Minibinder design against Gluconobacter oxydans glutamine--fructose-6-phosphate aminotransferase, SIS domain

Target sequence: MAAVVAQARDVLYLGRGICTPIAFEGALKLKEISYIHAEAYAAGELKHGPISLIDQTVPVVAIAPSTILFDKTLSNLQEAKARGGRILAFTDAEGAKRLEGVAEQVVIMPDVDAFVAPILYAIPVQMLAYEVALLKGTDVDQP

Starting binder, 65 residues: QNSKSDNEYEFRLEFPPSDKPGLDFIRDFLQSDFIKELAEMLGVSLLLEKDPKDPNVLILTIRKR

This is the structural model for those sequences.
């Protein structure tokens, strides 16, 4: 997952509900430490303009637990894929099955209660930014 | 690496010995204002500790208030 993001100039993050701020914090961190043009959108905002920026050079990072909002998130990811976007998702085992044929890569999270899940998902989203910075930073730090 | 009770989860976050910066990065994030605000929205308390027996492990406890 980090290798795909590290090669891109533009990256979109998507999340719905409580996952929206997680997407925003992830995109902000990626910009801060890797200088990639990362933008986060509430998944419903995708069709109001950002979807036109999506092609095969644009990874789309989705924070998509299999909640009641999952079907709407899936619809947004299908639209992004139709535009050529490379779908990279953080989800649970159920979501991973439903993302077959849509997501290029999936990170499967433990199945936990709703009062825990957002914090748990925030961790690997931040770790992604760290790992991308390592891939890019080792090139920058070498004389 | 998890344990669970009625209102509480405990997670062991294990890092490779060579990835101390990655451990520090996540530790700082888990103490950030963003995580504090997220915890407030969820109605949970967070406790972050280093494992006293393994310096490459963080223990995150999430408890429903």
């Amino acid at each position: 997952m980090a290798a795909v993001v590290a090669q891109a100039r533009d990256v979109l993050y998507l999340g719905r509900g409580i996952c929206t701020p997680i997407a925003f914090e992830g995109a902000l961190k990626l910009k801060e430490i890797s200088y990639i043009h990362a933008e986060a959108y509430a998944a419903g905002e995708l069709k109001h303009g950002p979807i036109s920026l999506i092609d095969q050079t644009v990874p789309v990072v989705a924070i998509a637990p299999s909640t009641i909002l999952f079907d709407k998130t899936l619809s947004n990811l299908q639209e992004a894929k139709a535009r050529g976007g490379r779908i990279l998702a953080f989800t649970d085992a159920e979501g991973a099955k439903r993302l077959e044929g849509v997501a290029e890569q999936v990170v499967i999270m433990p199945d936990v209660d709703a009062f825990v899940a957002p914090i748990l998902y925030a961790i690997p989203v931040q770790m992604l930014a760290y790992e991308v910075a390592l891939l890019k930073g080792t090139d920058v730090d070498q004389p | 690496q998890n344990s669970k009770s009625d209102n509480e989860y405990e997670f062991r976050l294990e890092f490779p010995p060579s990835d101390k910066p990655g451990l520090d990065f996540i530790r700082d994030f888990l103490q950030s204002d963003f995580i504090k605000e997220l915890a407030e929205m969820l109605g949970v308390s967070l406790l972050l500790e280093k494992d006293p027996k393994d310096p490459n492990v963080l223990i995150l406890t999430i408890r429903k208030r």

The site is largely helical and hydrophobic. It runs from the target's Phe115 through Ile119 and Ile123 to Tyr130, with Ile18, Pro21 and Ile22 alongside and acidic loops at either end (Asp113; Asp139 and Asp141). The binder lays helix 1 along the target's Ala122 to Tyr130, helix 2 across Ile18, Ile22 and Pro118, and its strands over Val112 to Leu120.

All structures and effects on binding described here come from prediction, not from laboratory measurement. Each candidate mutates the working design, meaning the best binder so far, and is compared with it.

1. Following Pro21Arg + Glu40Asp + Leu42Val, the binder is predicted to hold the target about as tightly as before. Arg21 rests on the target's Tyr130, which proline only grazed, and forms a salt bridge with Asp141. Val42 trades the target's Ile119 for Ile18 while keeping Pro118, and position 40 has no lasting contact either way. Gains and losses may cancel, and the starting binder remains the working design.

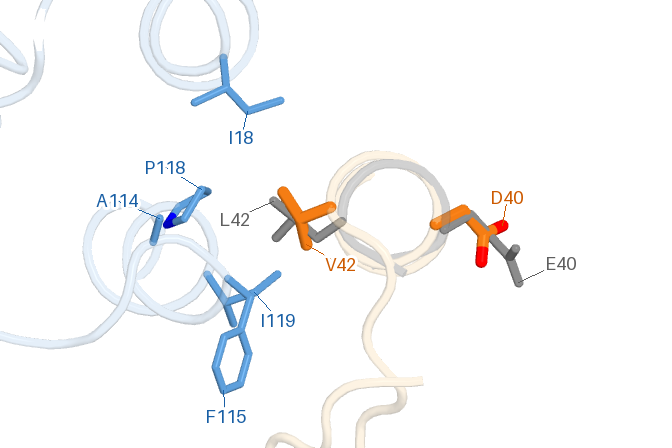
Leu42Val and Glu40Asp with target Ile18, Pro118 and Ile119; in the close-ups, old side chains are gray, new ones orange and target residues blue. Throughout, dashed lines are the polar contacts of just the one model drawn; only those that persist from model to model count as bonds in the text.

2. Against the working design, Phe25Lys + Phe34Trp + Ile62Trp is predicted to be far worse. No reliable pose emerges, so the new contacts are unknown. Phe25 lay against the target's Lys29, Ile33, Gln126 and Tyr130, and lysine would bring like charge near Lys29. The tryptophans may also crowd their sites, but the causes cannot be separated.

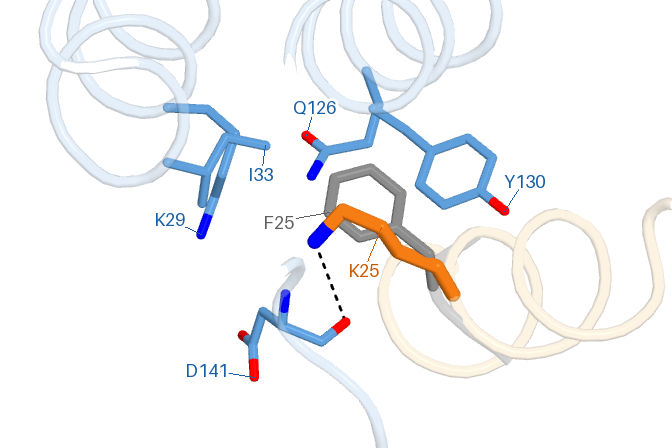
Phe25Lys with target Lys29, Ile33, Gln126 and Tyr130.

3. Ser3Lys + Ile26Met + Leu42Thr is a predicted gain for binding. Lys3 forms a salt bridge with the target's Asp113, where serine had no stable partner. Met26 keeps isoleucine's contacts with target Ile123 and Met127. Thr42 shifts from the target's Ile119 to Ile18, retaining Pro118, and the binder's Leu38 picks up target Ile22. No single mutation can take the credit, and all three enter the working design.

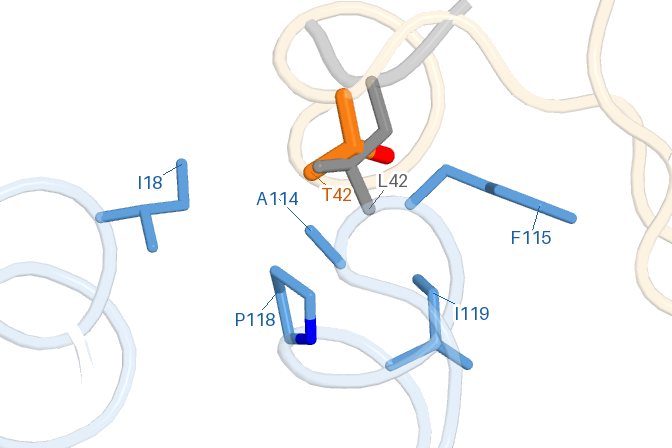
Leu42Thr with target Ile18, Pro118 and Ile119.

4. Once the binder acquires Pro21Arg, the complex is expected to be much more stable. Arginine lies against the target's Tyr130 and reaches Asp139 with a salt bridge, so its long, charged side chain seems to suit an aromatic ring beside an acidic loop. The same mutation gave no net gain in candidate 1, suggesting that its companions or the background matter. Arg21 is carried forward.

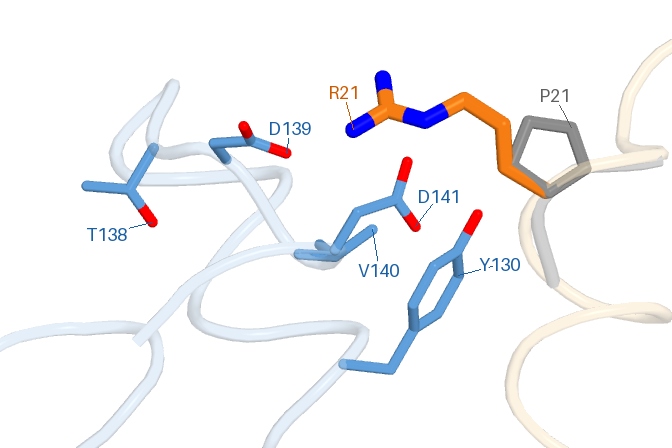
Pro21Arg with target Tyr130, Asp139 and Asp141.

5. Phe11Thr + Phe34Trp + Thr42Leu makes predicted binding far weaker. Thr11 still touches the target's Leu120 but gives up Val116, and the binder's nearby Tyr9 loses its hydrogen bonds to target Asp113. Trp34 adds the target's Ala122, while Leu42 swaps Ile18 back for Ile119. Removing the ring at position 11 may loosen the strand's hold, though it is not tested alone.

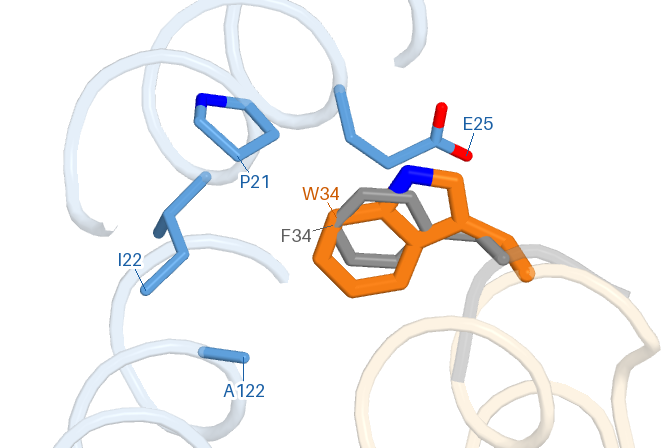
Phe34Trp with target Pro21, Ile22, Glu25 and Ala122.

6. Modelling suggests that, with Phe25Tyr + Phe29Gln + Leu38Ile, the binder loses much of its affinity. Tyr25 hydrogen-bonds to the backbone of target Gln126 but leaves Lys29 and Ile33. Gln29 loses the target's Ala122, and Ile38 exchanges Ile18 and Ile22 for Pro21. The new hydrogen bond apparently cannot repay the nonpolar packing lost across both binder helices.

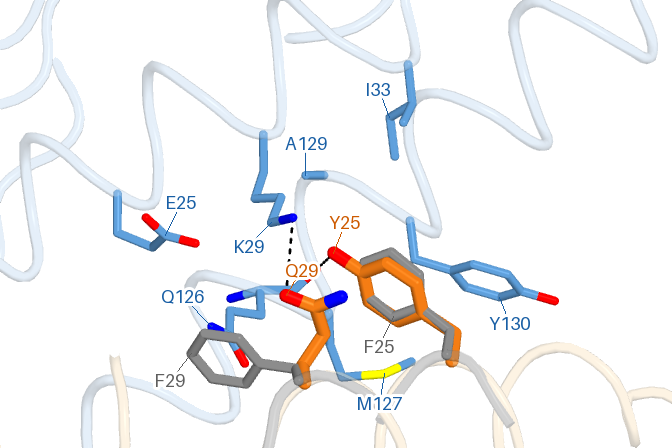
Phe25Tyr and Phe29Gln with target Lys29, Ile33, Gln126 and Tyr130.

7. Following Glu8Lys + Tyr9Trp + Lys64Arg, the binder is predicted to bind less tightly. Trp9 covers the same target residues as tyrosine and still hydrogen-bonds to Asp113, but the bond to that residue's backbone is gone. Positions 8 and 64 meet the target's Phe115 much as before. The missing backbone bond is a plausible cost.

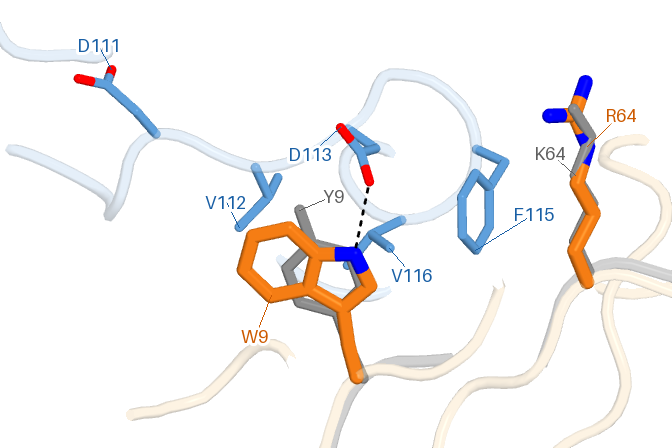
Tyr9Trp and Lys64Arg with target Val112, Asp113, Phe115 and Val116.

8. Compared with the working design, Lys3Ser + Leu13Ile + Thr42Ala has far worse predicted binding. Ser3 gives up the salt bridge to the target's Asp113, Ile13 only brushes Ile123, and Ala42 scarcely reaches Ile18 and Pro118. Alanine is probably too short for this spot, but all three mutations weaken a contact and their shares are unknown.

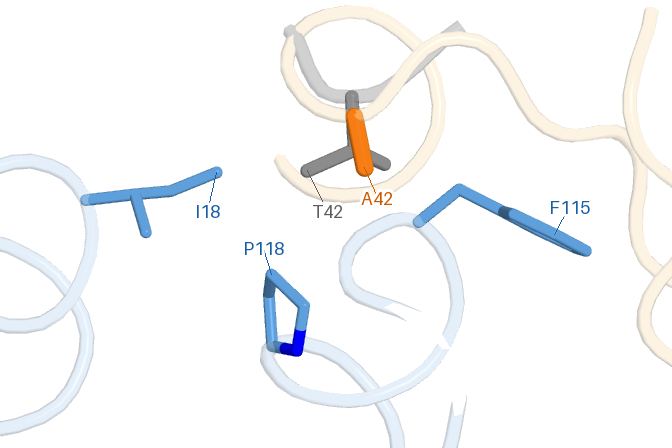
Thr42Ala with target Ile18, Phe115 and Pro118.

9. Asp19Ile is a large predicted loss for binding. Isoleucine still lies against the target's Tyr130 but cannot hydrogen-bond to it as aspartate did. The binder's Arg21 also loses its salt bridge to target Asp139. Asp19 may therefore both anchor Tyr130 and position the start of helix 1.

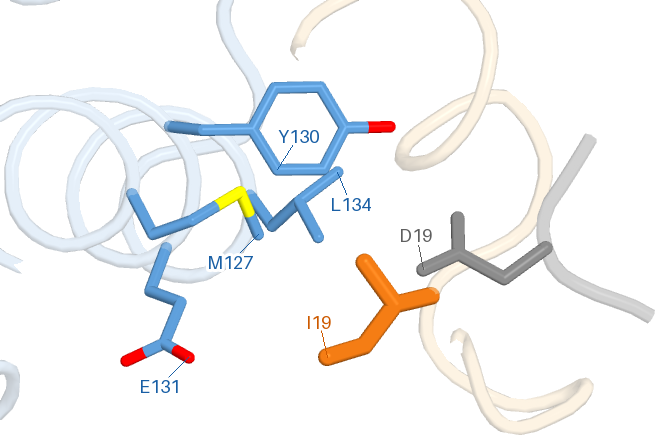
Asp19Ile with target Met127, Tyr130, Glu131 and Leu134.

10. If the binder acquires Asp19Ile + Ile35Tyr + Lys64Tyr, the complex is expected to be far less stable. Its geometry is too uncertain to read contacts from. Ile35 only skimmed the target's Ile119 and Ala122, while Lys64 rested on Phe115. Asp19Ile is damaging by itself, so all that follows is that the tyrosines do not rescue it.

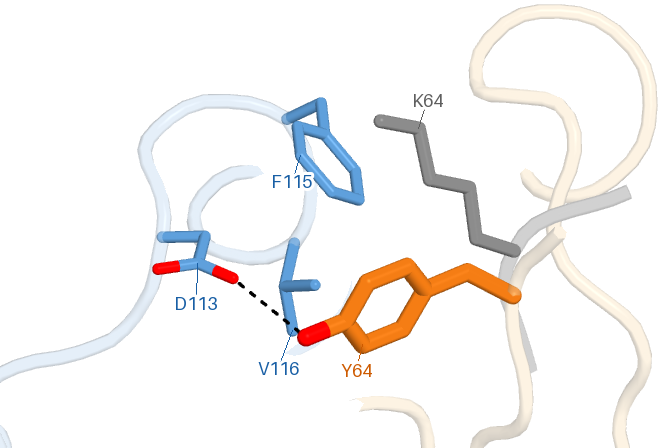
Lys64Tyr with target Asp113, Phe115 and Val116.

11. Glu8Arg + Arg21Lys + Leu30Asn makes modelled binding much weaker. The binder finds no dependable placement. Lys21 keeps the charge but lacks arginine's flat, far-reaching end group, and Asn30 puts a polar amide where leucine met the target's Ile123. Either could contribute, while Glu8 had only marginal contact with target Phe115.

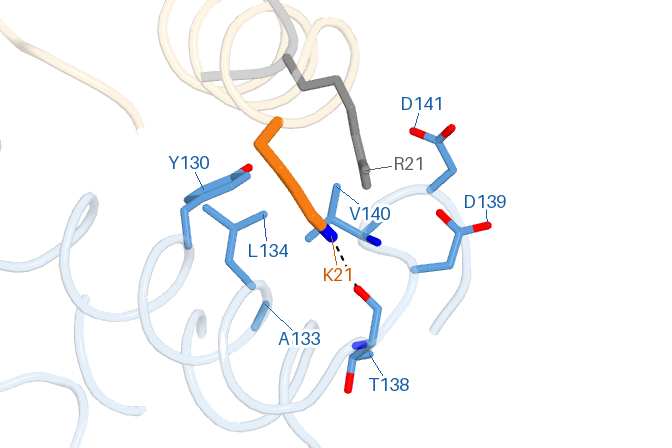
Arg21Lys with target Tyr130, Asp139 and Asp141.

12. Modelling suggests that Phe29Trp + Phe34Met + Leu38Glu costs the binder a great deal of affinity. Again the pose is unresolved. Leu38 sat among the target's Ile18, Ile22, Pro118 and Ile119, where burying a glutamate should be costly. The changes at binder positions 29 and 34 also alter aromatic packing, so glutamate is only a suspect.

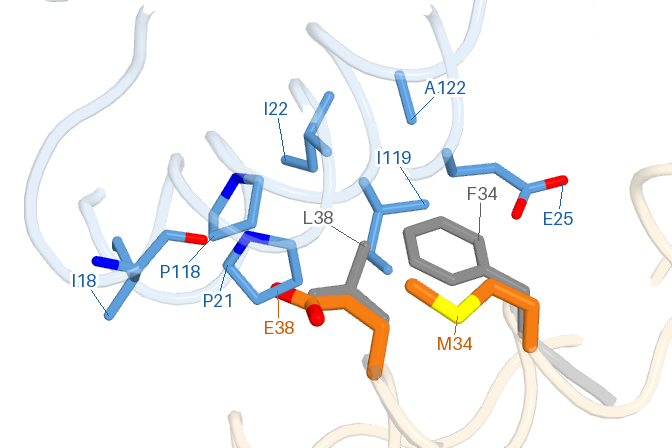
Leu38Glu and Phe34Met with target Ile18, Pro21, Ile22, Pro118 and Ile119.

13. Following Arg27Gln, the binder is predicted to bind far less tightly. Neither side chain has a lasting contact with the target, yet the binder's Arg21 loses its salt bridge to target Asp139. Arg27 may support the placement of helix 1 from within the binder, but the contacts do not show how.

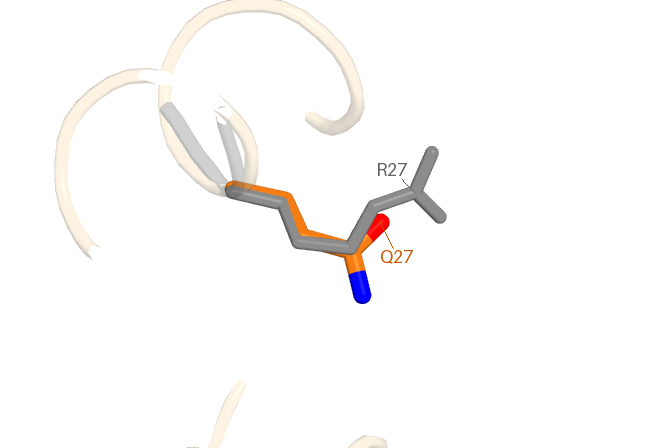
Arg27Gln, with no target residue near enough to draw.

14. Relative to the working design, Asp19Pro is predicted to be far worse. Proline neither hydrogen-bonds to the target's Tyr130 nor stays against it, and it may constrain the binder's loop. Together with Asp19Ile, this suggests that aspartate's polar group matters, since both replacements lack it.

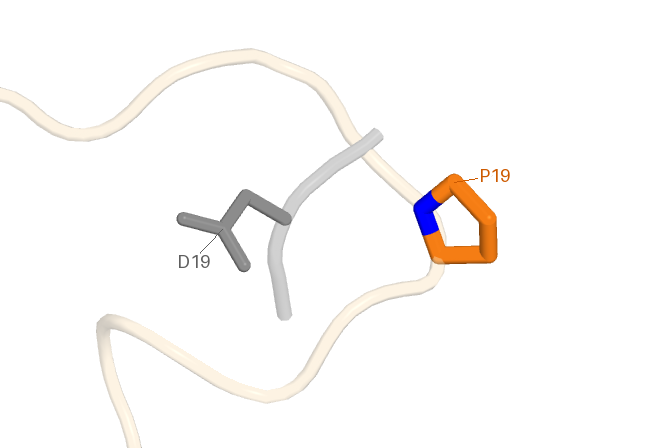
Asp19Pro, with the old binder laid onto the new pose and no target residue near enough to draw.

15. Asn2Pro + Gln31Arg + Ser45Asp is a computed gain for binding. None of these positions holds a contact with the target before or after, so their contacts do not explain the result. An indirect effect on the binder's shape or charge is possible. All three join the working design, in which Arg21 pairs with both Asp139 and Asp141 of the target.

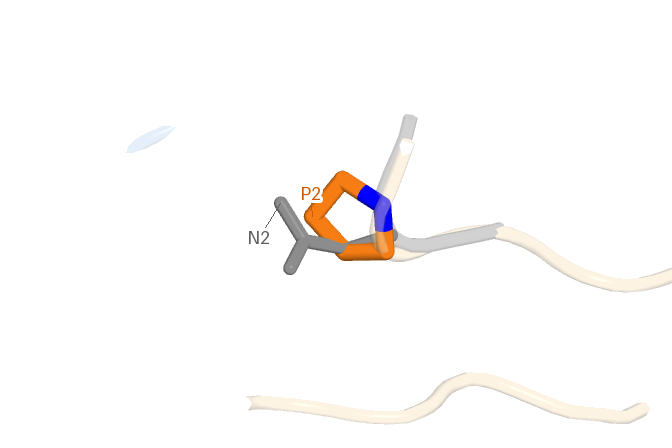
Asn2Pro, with no target residue near enough to draw.

16. Once the binder acquires Arg21Phe + Phe29Tyr + Ile62Ala, the complex is expected to be less stable. Phe21 keeps contact with the target's Tyr130 but cannot form the salt bridges. Ala62 loses the target's Ile119 and hardly reaches Val116, and the binder's Leu30 comes off target Ile123. Tyr29 adds a hydrogen bond to the backbone of target Ala122, which apparently does not compensate.

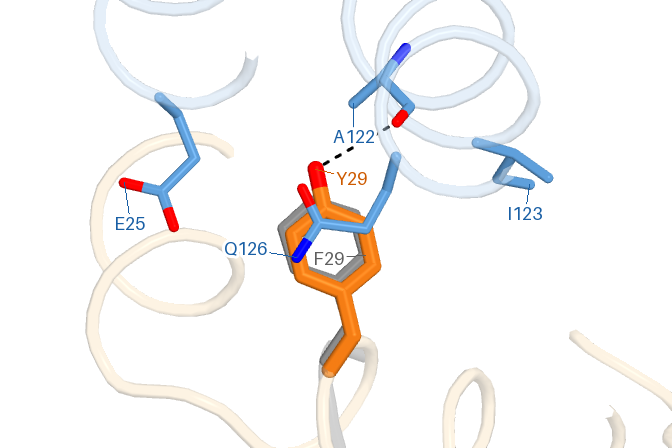
Phe29Tyr with target Glu25, Ala122, Ile123 and Gln126.

17. Glu8Pro + Asp19Gly + Leu38Phe makes predicted binding far weaker. Gly19 leaves the target's Tyr130, and Pro8 loses a slight touch on Phe115. Phe38 adds the target's Pro21, but the binder's Phe34 loses target Ile22 and Lys3 loses target Asp113. The earlier results at position 19 make glycine a likely contributor, leaving the effect of Phe38 unclear.

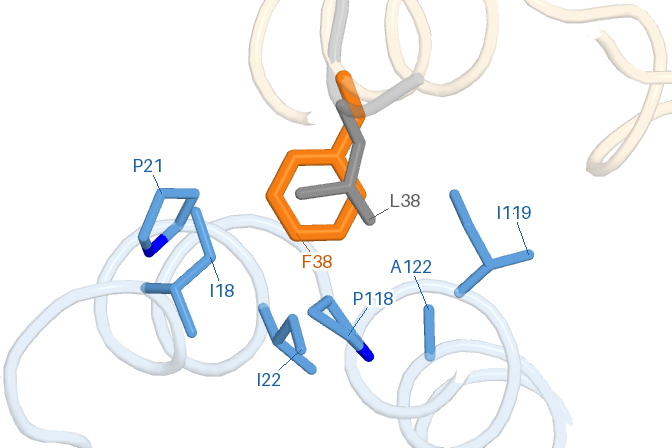
Leu38Phe with target Ile18, Pro21, Ile22, Pro118 and Ile119.

18. Modelling suggests that, with Phe11Asn + Leu13Val + Phe29Trp, the binder loses affinity. Trp29 gains a hydrogen bond to the target's Glu25 and contact with Ile123, which Val13 also still touches. However, Asn11 loses the target's Val116, and the binder's Tyr9 loses its hydrogen bonds to target Asp113. The same happened with Thr11, supporting the inference that Phe11 helps seat this strand.

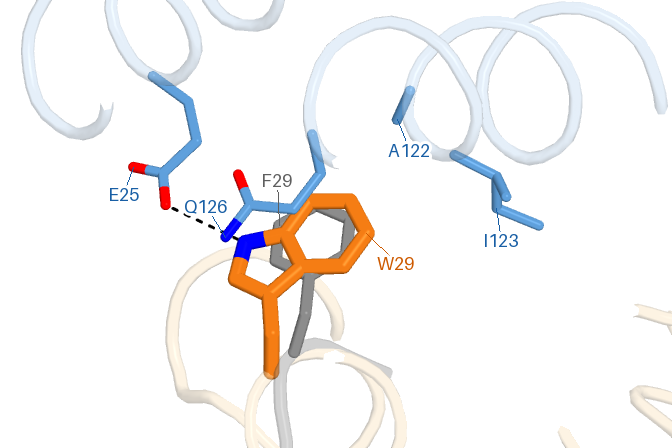
Phe29Trp with target Glu25, Ala122, Ile123 and Gln126.

19. Following Leu13Glu, the binder is predicted to bind about as tightly as the working design. Glutamate gives up leucine's contact with the target's Ile123 at no evident cost, perhaps because the binder's Met26 and Leu30 also cover that residue. Position 13 thus seems an unlikely cause of the losses in candidates 8 and 18. The working design keeps Leu13.

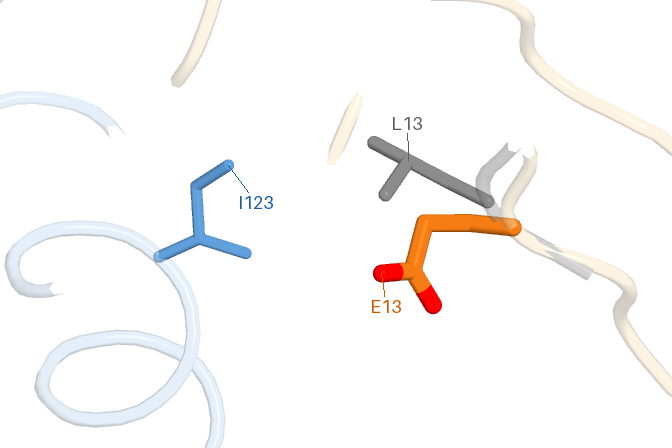
Leu13Glu with target Ile123.

The best design overall is candidate 15, carrying Asn2Pro + Ser3Lys + Pro21Arg + Ile26Met + Gln31Arg + Leu42Thr + Ser45Asp. It is predicted to bind far better than the starting binder, with a confidently modelled interface.

Final sequence: QPKKSDNEYEFRLEFPPSDKRGLDFMRDFLRSDFIKELAEMTGVDLLLEKDPKDPNVLILTIRKR

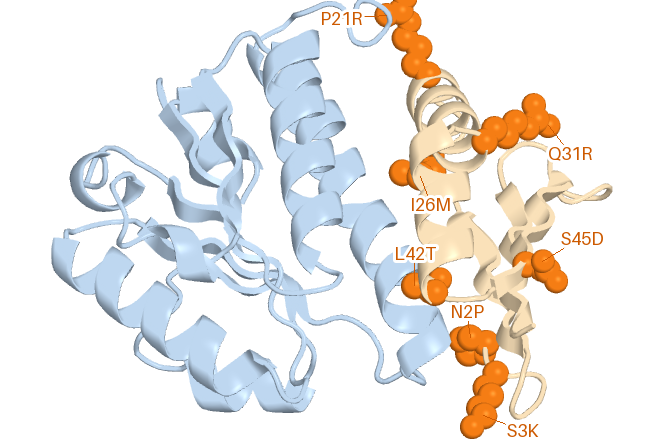
The whole final complex, with the target pale blue, the binder pale orange and side chains that differ from the start as orange spheres.

For this target, the predictions favor a nonpolar centre with polar anchors at both ends. The clearest evidence, from single mutations, concerns the end around the target's Tyr130. The binder does best with Asp19 hydrogen-bonding to that tyrosine and Arg21 lying against it while reaching the target's Asp139 and Asp141. Binder Arg27 is also worth keeping, although it makes no steady contact. At the other end, the predictions favor binder Lys3 and Tyr9 engaging the target's Asp113, with binder Phe11 covering target Val116 and Leu120.

The centre is less certain, because its mutations mostly come in groups. The favored binder has aromatic Phe25, Phe29 and Phe34 against the target's helices, and Met26 and Leu30 on target Ile123. It places Leu38 among the target's Ile18, Ile22, Pro118 and Ile119, a compact threonine at position 42, and Ile62 over target Val116 and Ile119. Binder position 13 tolerates glutamate.

The predictions argue against removing the polar group at binder position 19 and, more tentatively, against shrinking positions 11, 42 or 62 or putting polar or charged side chains at 25, 29, 30 or 38. They give no support to trading established packing for a larger ring or an extra hydrogen bond.